Refining an antibody against glycine cleavage system H protein

The target is the H protein of the glycine cleavage system from Flavobacteriaceae, a small carrier that shuttles intermediates between the enzymes that break down glycine. Its site centres on the helices and connecting loop near the C-terminus, bordered by strand and loop residues mostly from near the N-terminus.

Target sequence: MLQVPKNRYYTKDHLWLQKIGIYDFYVGITDFGQKELGTIDLIELTPKKKLLKEGTSWGVVYGINNILNLMTPFDCVILERNEELQKHITYINTAPYKYWFAILSSKIETASLLTYQEYKELTQ

Starting antibody Fv: VH: EVKLVESGGGLVKPGGSLKLSCAASGFTVSDYNISWVRQTPEKRLEWVATINGNDGDVYSLDSVKGRFTFFRDNARNTLYLQMSSLRSEDTAMYFCSRLFFLKPDSYWGQGTLVTVSS VL: DVLMTQTPLSLPVGLGDQASISCRSSQSLQDGTGDNYLEWYLQKPGQSPKLLIYKASNRASGVPDRFSGSGSGTDFTLKISRVEAEDLGVYYCFQDKRLPRTFGGGTKLEIK

In silico complex, binder last:
Amino acid sequence: MLQVPKNRYYTKDHLWLQKIGIYDFYVGITDFGQKELGTIDLIELTPKKKLLKEGTSWGVVYGINNILNLMTPFDCVILERNEELQKHITYINTAPYKYWFAILSSKIETASLLTYQEYKELTQ
Amino acid sequence: EVKLVESGGGLVKPGGSLKLSCAASGFTVSDYNISWVRQTPEKRLEWVATINGNDGDVYSLDSVKGRFTFFRDNARNTLYLQMSSLRSEDTAMYFCSRLFFLKPDSYWGQGTLVTVSS
Amino acid sequence: DVLMTQTPLSLPVGLGDQASISCRSSQSLQDGTGDNYLEWYLQKPGQSPKLLIYKASNRASGVPDRFSGSGSGTDFTLKISRVEAEDLGVYYCFQDKRLPRTFGGGTKLEIK
């Protein structure tokens, strides 16, 4: 069964967000997203402190089965990248909710993000 | 089965207060984004607010900020809308709804009527 | 705010006729993946609104195939291929891309 933790927000494009400040979020890919990719080989992320407009790619994840473009559905700034991610790349497949990709800052209204149940219904 | 039942509507004078309820069954209110939508006497539909299921954060029309307070009681599986400083333009049928625009289903209550009149 | 403009405001039809309702938004409702955050609702007298179409072109559960939605970006159309008595009421378009969420002004579908 695909995991969908309750205490996170979701996008239709298989990102999870975990609030860590007023405007700040950890962001990573969901269990559904990693499953669609298969074993992950490489992750490329945009430089930090870059302003991103809605619809802009901030990274690409390469799996043996597929490629996932990391698209922001909202305006944001990447505050930090997880520099340890490449050292733990296969752990994303087994613990996708532990291994965040970036910290982003956005004035996104959480009422416009999916709840865990809404995301679960979308993907299962 | 999913049901939403609004209650608490009535006639109040301008400046008055009223508390609306939205009782939910068939789902847990903290699992979904839930919205209040109102329909004016002219039959115009107006979104009023959405309450995020995860954290209870509320996003609402600017025209109701400071006058309307939205909250929920998870133990009773019920949302509340506390209205104060009511104006004639707040006269409407008030619905609560569970909307998920990426999937083929939406759920609405039958509404509760609020009339603000001298 | 995203302004939603519906035309016509009133649409008299004969039973069995085709009906077409237009909705125009003041901003694009399309996101970076190509999805359009536009819905169509039908409200019959004395009832709450019922979802007909989501994501501009997908029929909601239980909606007959005589209803179809089309369009993208800022221009959207709802078509009813053969109007039945049960289709009479007020149709609203609705956008869920921006806060505040906004409805069109409604189109009343009625017997000629």

Binder residues carry the prefix H: for the heavy chain or L: for the light chain, and target residues have no prefix. Numbering runs sequentially along each chain. Each round makes one mutation in the baseline, the best design so far. All structures and effects on binding are computed, and none has been tested by experiment.

Round 1 makes H:N54W in CDR-H2, where the asparagine hydrogen-bonds to the backbone of R8 and rests against Y9 and T115. In this model, the mutation appears to leave the antibody far worse at binding the target. The variant cannot be placed reliably, so its contacts are unknown. The bulky indole may simply not fit the space that the small amide occupies. The starting design remains the baseline.

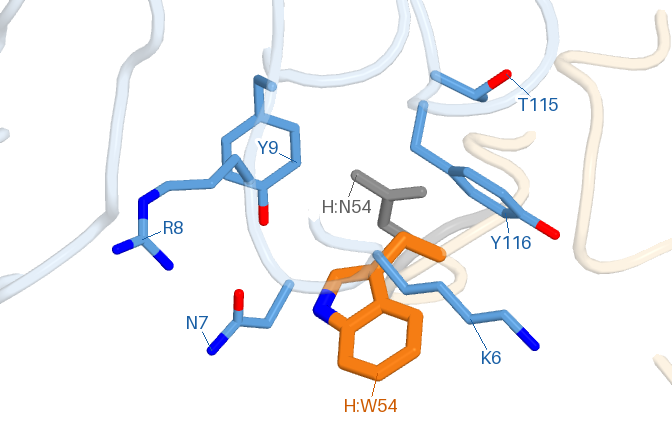
H:N54W beside R8, Y9 and T115, with the old side chain in gray, the new one in orange and target residues in blue. Throughout, dashed lines are the polar contacts of just the one model drawn; the text follows the consensus of the predictions, so the two can differ.

Round 2 makes H:Y32T in CDR-H1. The tyrosine lies along Q117, E118 and E121 on a target helix and hydrogen-bonds to E121. Judged against the baseline, threonine confers greatly diminished predicted binding, and it is discarded. No dependable bound arrangement emerges. Threonine keeps a hydroxyl, but it is probably too short to cover the helix or to carry that group to E121.

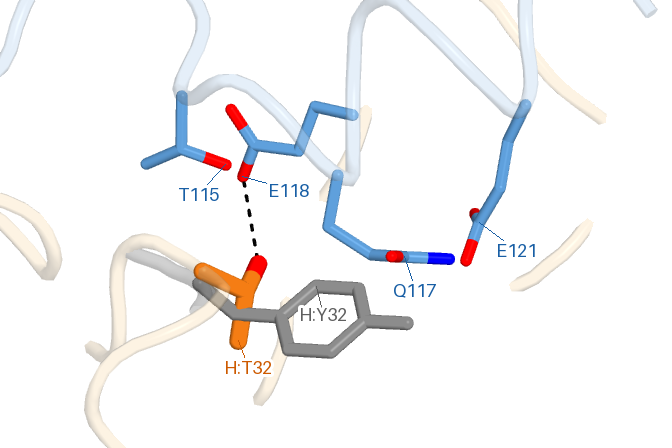
H:Y32T with Q117, E118 and E121 of the target.

Round 3 makes L:R98K in CDR-L3, replacing an arginine that forms a salt bridge with E54. Following the mutation, modelled binding is essentially unaltered, and the baseline keeps arginine. The lysine makes no persistent contact with the target. This suggests that the bridge contributes little, perhaps because neighbouring L:K97 also pairs with E54 and the local positive charge is preserved.

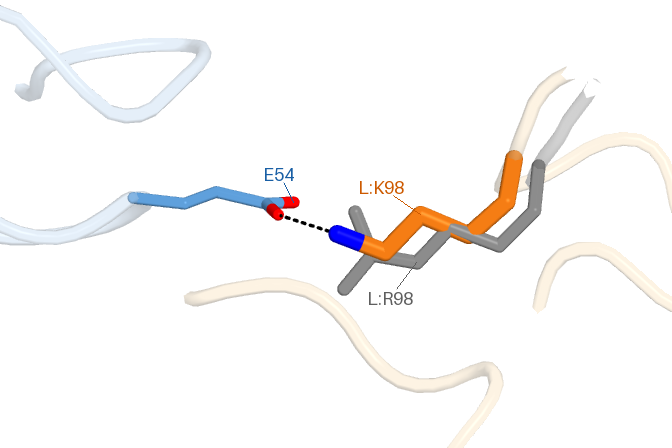
L:R98K and target residue E54.

Round 4 makes L:D31I in CDR-L1, where the aspartate forms a salt bridge with K12. Predicted affinity is about the same, and the mutation is not carried forward. Isoleucine packs against K12, whose side chain offers a hydrocarbon stem as well as a charge. The heavy chain also adjusts: H:D57 gains contacts with E109 and the T110 backbone, and H:N33 packs against E118, while H:N54 loses R8 and Y9, and H:D31 stops packing against Y116. The gains and losses plausibly cancel.

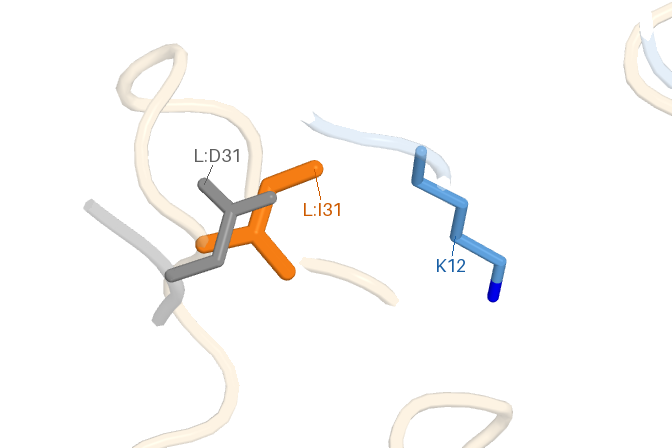
L:D31I next to K12, with the old binder superimposed on the new pose.

Round 5 makes H:N52S in CDR-H2. The asparagine sits against T110 and hydrogen-bonds to its backbone. The prediction for this mutation is improved binding, and it enters the baseline. Serine hydrogen-bonds to the T110 side chain and touches both T110 and A111, and H:D57 gains its own hydrogen bond to T110. The smaller residue may let the loop settle more snugly here. That seems to outweigh the loss of the side-chain hydrogen bond from H:N33 to E118, and of packing by H:N54 against T115 and H:D55 against Y9.

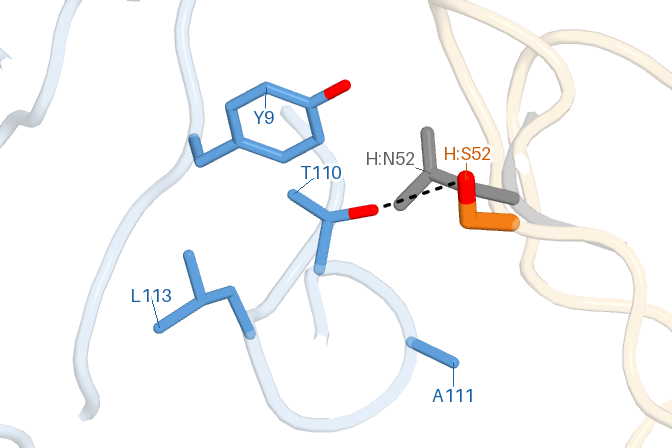
H:N52S among Y9, T110, A111 and L113.

Round 6 makes H:N33H in CDR-H1. The asparagine hydrogen-bonds to the backbone of A111 and L113, while its own backbone bonds to E118. In the model, histidine appears to make the antibody a far better binder, and it joins H:N52S in the baseline. It hydrogen-bonds to the backbone of T110 and L113 and packs against A111 and T115. Nearby, the backbones of H:G53 and H:D55 gain hydrogen bonds to Y9, and H:D55 again lies against that tyrosine. The likely advantage is that imidazole supplies a flat packing surface while still satisfying the target's polar main chain.

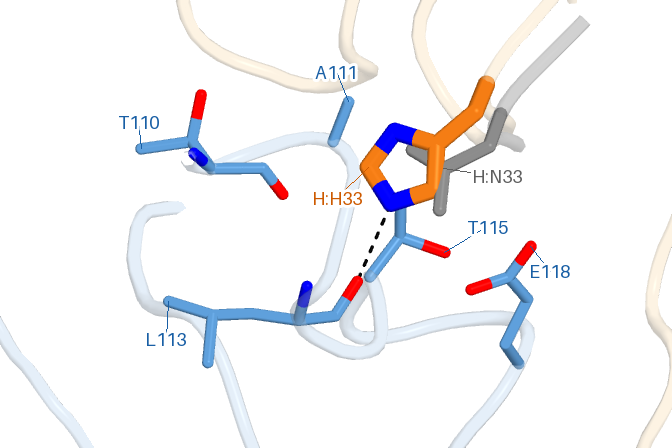
H:N33H with T110, A111, L113, T115 and E118.

Round 7 makes H:N54W on this updated baseline, in which the asparagine touches only Y9. Compared with the baseline, tryptophan confers sharply diminished computed binding and is dropped. Once again the model finds no convincing way to seat the antibody. The same result in two backgrounds points to a shortage of room, since this time there is no hydrogen bond to R8 to lose.

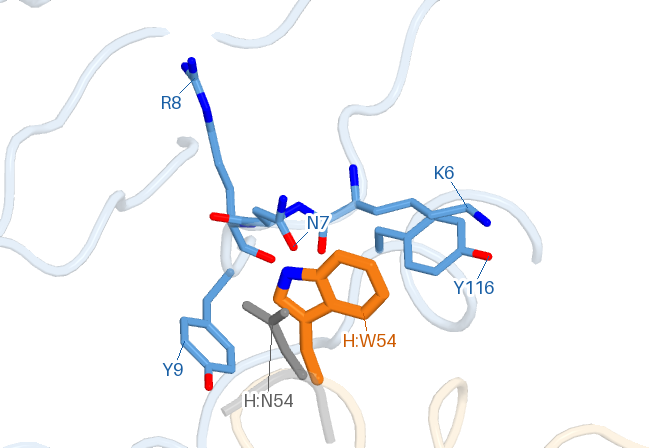
H:N54W near N7, R8, Y9 and Y116, with the variant superimposed on the earlier design's pose.

Round 8 makes H:H33F, replacing the histidine that bonds to the T110 and L113 backbone and lies against A111 and T115. After this change, expected binding is greatly reduced, so histidine stays. The modelled complex is too uncertain to show new contacts. Phenylalanine is somewhat larger and has no ring nitrogens, so it probably crowds the site while leaving backbone groups without partners.

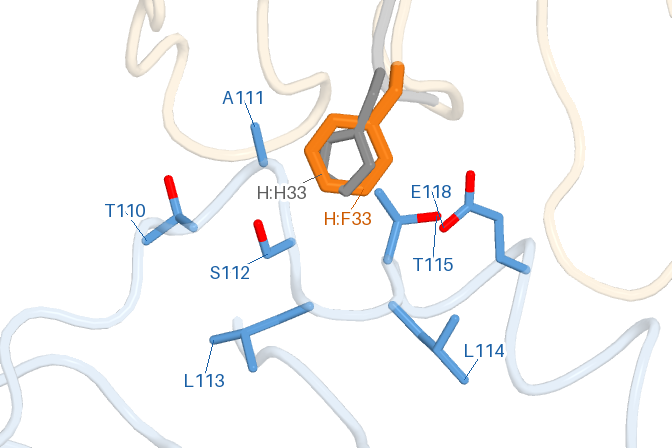
H:H33F beside T110 through T115 and E118, with the variant superimposed on the earlier design's pose.

Round 9 makes H:Y32L, at the tyrosine that spans Q117, E118 and E121 and hydrogen-bonds to the last of these. Predicted affinity is reduced, and the baseline stands. Leucine reaches only Q117, which H:D31 no longer touches. A salt bridge appears between H:R98 and E121, but it apparently cannot make up for the ring and its hydroxyl.

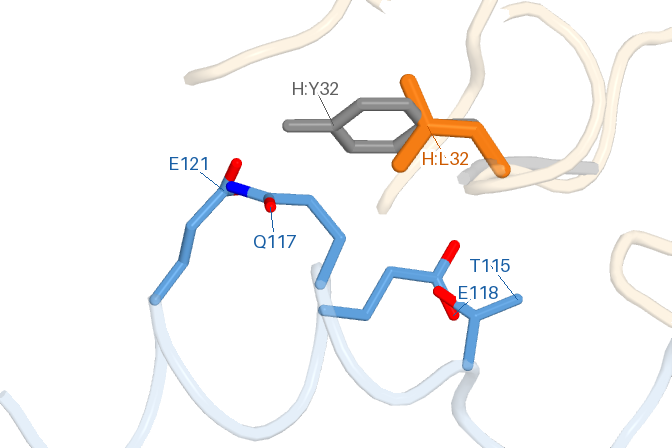
H:Y32L facing T115, Q117, E118 and E121.

Round 10 makes L:L99F in CDR-L3, where the leucine rests against E109. The computed verdict is stronger binding than the baseline, and the mutation is kept alongside H:N52S and H:N33H. Phenylalanine retains the contact with E109 and extends to A111. The broader ring probably covers the alanine's small nonpolar surface, and because it replaces a leucine, no side-chain hydrogen bond is given up at this position.

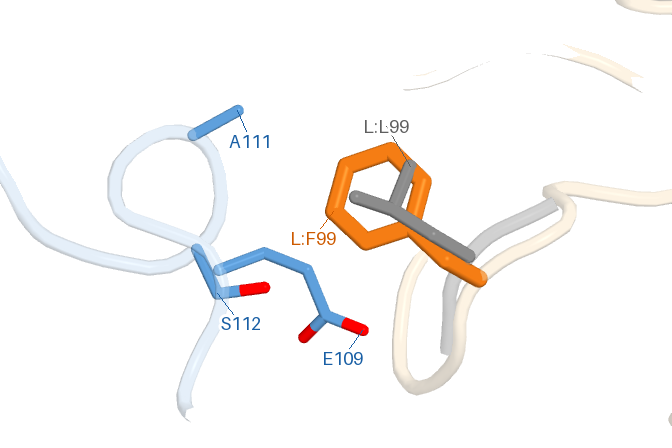
L:L99F with E109, A111 and S112.

Round 11 makes H:H33A. In the current baseline, the histidine packs against A111 and T115 and hydrogen-bonds to the L113 backbone. As modelled, alanine appears to leave the antibody much worse at binding, and it is not kept. The new residue only grazes A111 and E118. A methyl group presumably leaves the space underfilled, and it cannot replace the hydrogen bond.

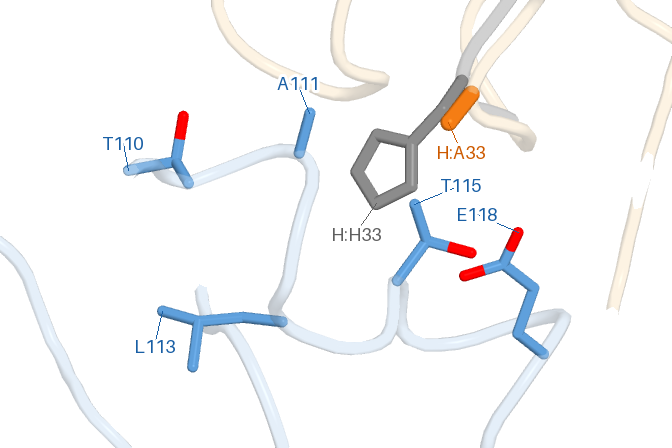
H:H33A among A111, L113, T115 and E118.

Round 12 makes H:Y59K in CDR-H2. The tyrosine lies across E109 and A111 and hydrogen-bonds to both the backbone and the side chain of T110. Set against the baseline, lysine confers diminished predicted binding, so tyrosine is retained. Lysine packs against E109 and forms a salt bridge with it, but gives up T110 and A111. H:D57 also loses its hydrogen bond to T110, although H:H33 regains one to that residue's backbone. A charge pair competing with water is probably worth less here than the tyrosine's combined packing and hydrogen bonding.

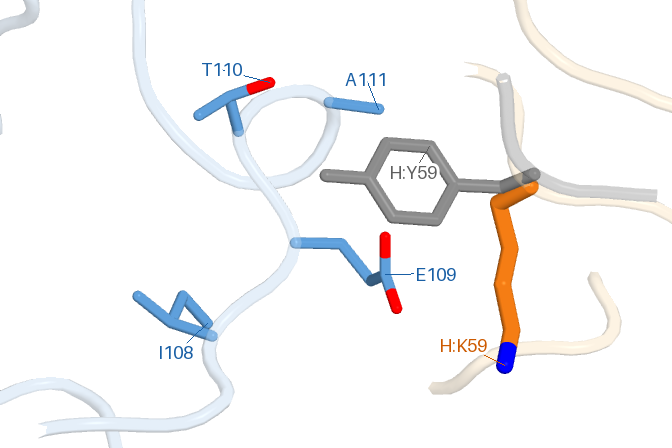
H:Y59K alongside E109, T110 and A111.

Round 13 makes H:Y32V, where the tyrosine still covers Q117, E118 and E121 and bonds to E121. With valine in place, modelled binding is reduced, and the baseline is unchanged. Like leucine, valine touches only Q117, while H:R98 pairs with E121. Together with the threonine result, this suggests that neither a hydrophobic group nor a hydroxyl suffices on a shorter side chain.

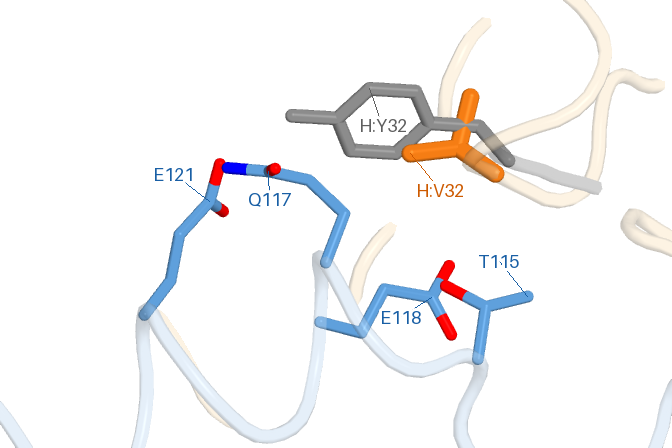
H:Y32V beside Q117, E118 and E121.

Round 14 makes H:H33R, replacing the histidine that contacts A111, T115 and the L113 backbone. Expected affinity is greatly reduced, and the mutation is rejected. Yet arginine looks well connected: it hydrogen-bonds to the A111 and L113 backbone, packs against A111, and engages E118 through a salt bridge and its own backbone. L:F99 also gains contact with S112. Against this, the hydrogen bonds from H:G53 to Y9 and from H:Y59 to the T110 side chain disappear, as does the packing of L:T33 against K12. The contacts alone do not explain so large a drop, though the long, charged side chain may strain the surrounding fit.

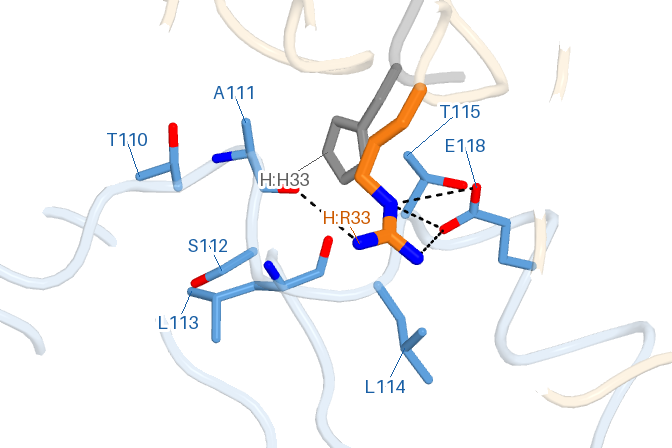
H:H33R with T110 through T115 and E118.

The best design overall carries H:N52S, H:N33H and L:L99F. It is predicted to bind far better than the starting antibody, and its interface is modelled with confidence.

Final sequence: VH: EVKLVESGGGLVKPGGSLKLSCAASGFTVSDYHISWVRQTPEKRLEWVATISGNDGDVYSLDSVKGRFTFFRDNARNTLYLQMSSLRSEDTAMYFCSRLFFLKPDSYWGQGTLVTVSS VL: DVLMTQTPLSLPVGLGDQASISCRSSQSLQDGTGDNYLEWYLQKPGQSPKLLIYKASNRASGVPDRFSGSGSGTDFTLKISRVEAEDLGVYYCFQDKRFPRTFGGGTKLEIK

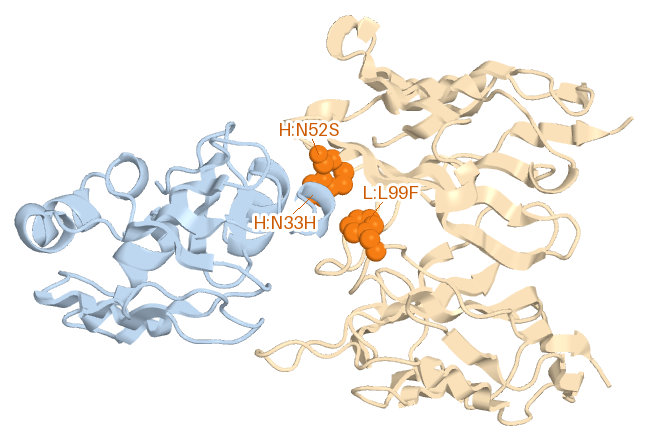
The whole final complex, with the target in pale blue, the binder in pale orange and the side chains that differ from the start as orange spheres.

The predictions favor a binder that fits closely around the target's stretch from E109 to T115. They prefer a compact ring that can hydrogen-bond to backbone, as in H:H33, a small polar side chain at H:S52, and an aromatic ring that reaches A111 at L:F99. They also favor tyrosines that both pack and hydrogen-bond, H:Y59 around T110 and H:Y32 along the helix from Q117 to E121. The light-chain salt bridges from L:D31 to K12 and from L:R98 to E54 seem individually less important.

The changes to avoid are tryptophan in place of H:N54, shorter side chains in place of H:Y32, lysine in place of H:Y59, and a tiny, purely hydrophobic or long charged replacement for H:H33. On this surface, predicted binding benefits more from a well-sized side chain that preserves the nearby hydrogen bonding than from an added salt bridge.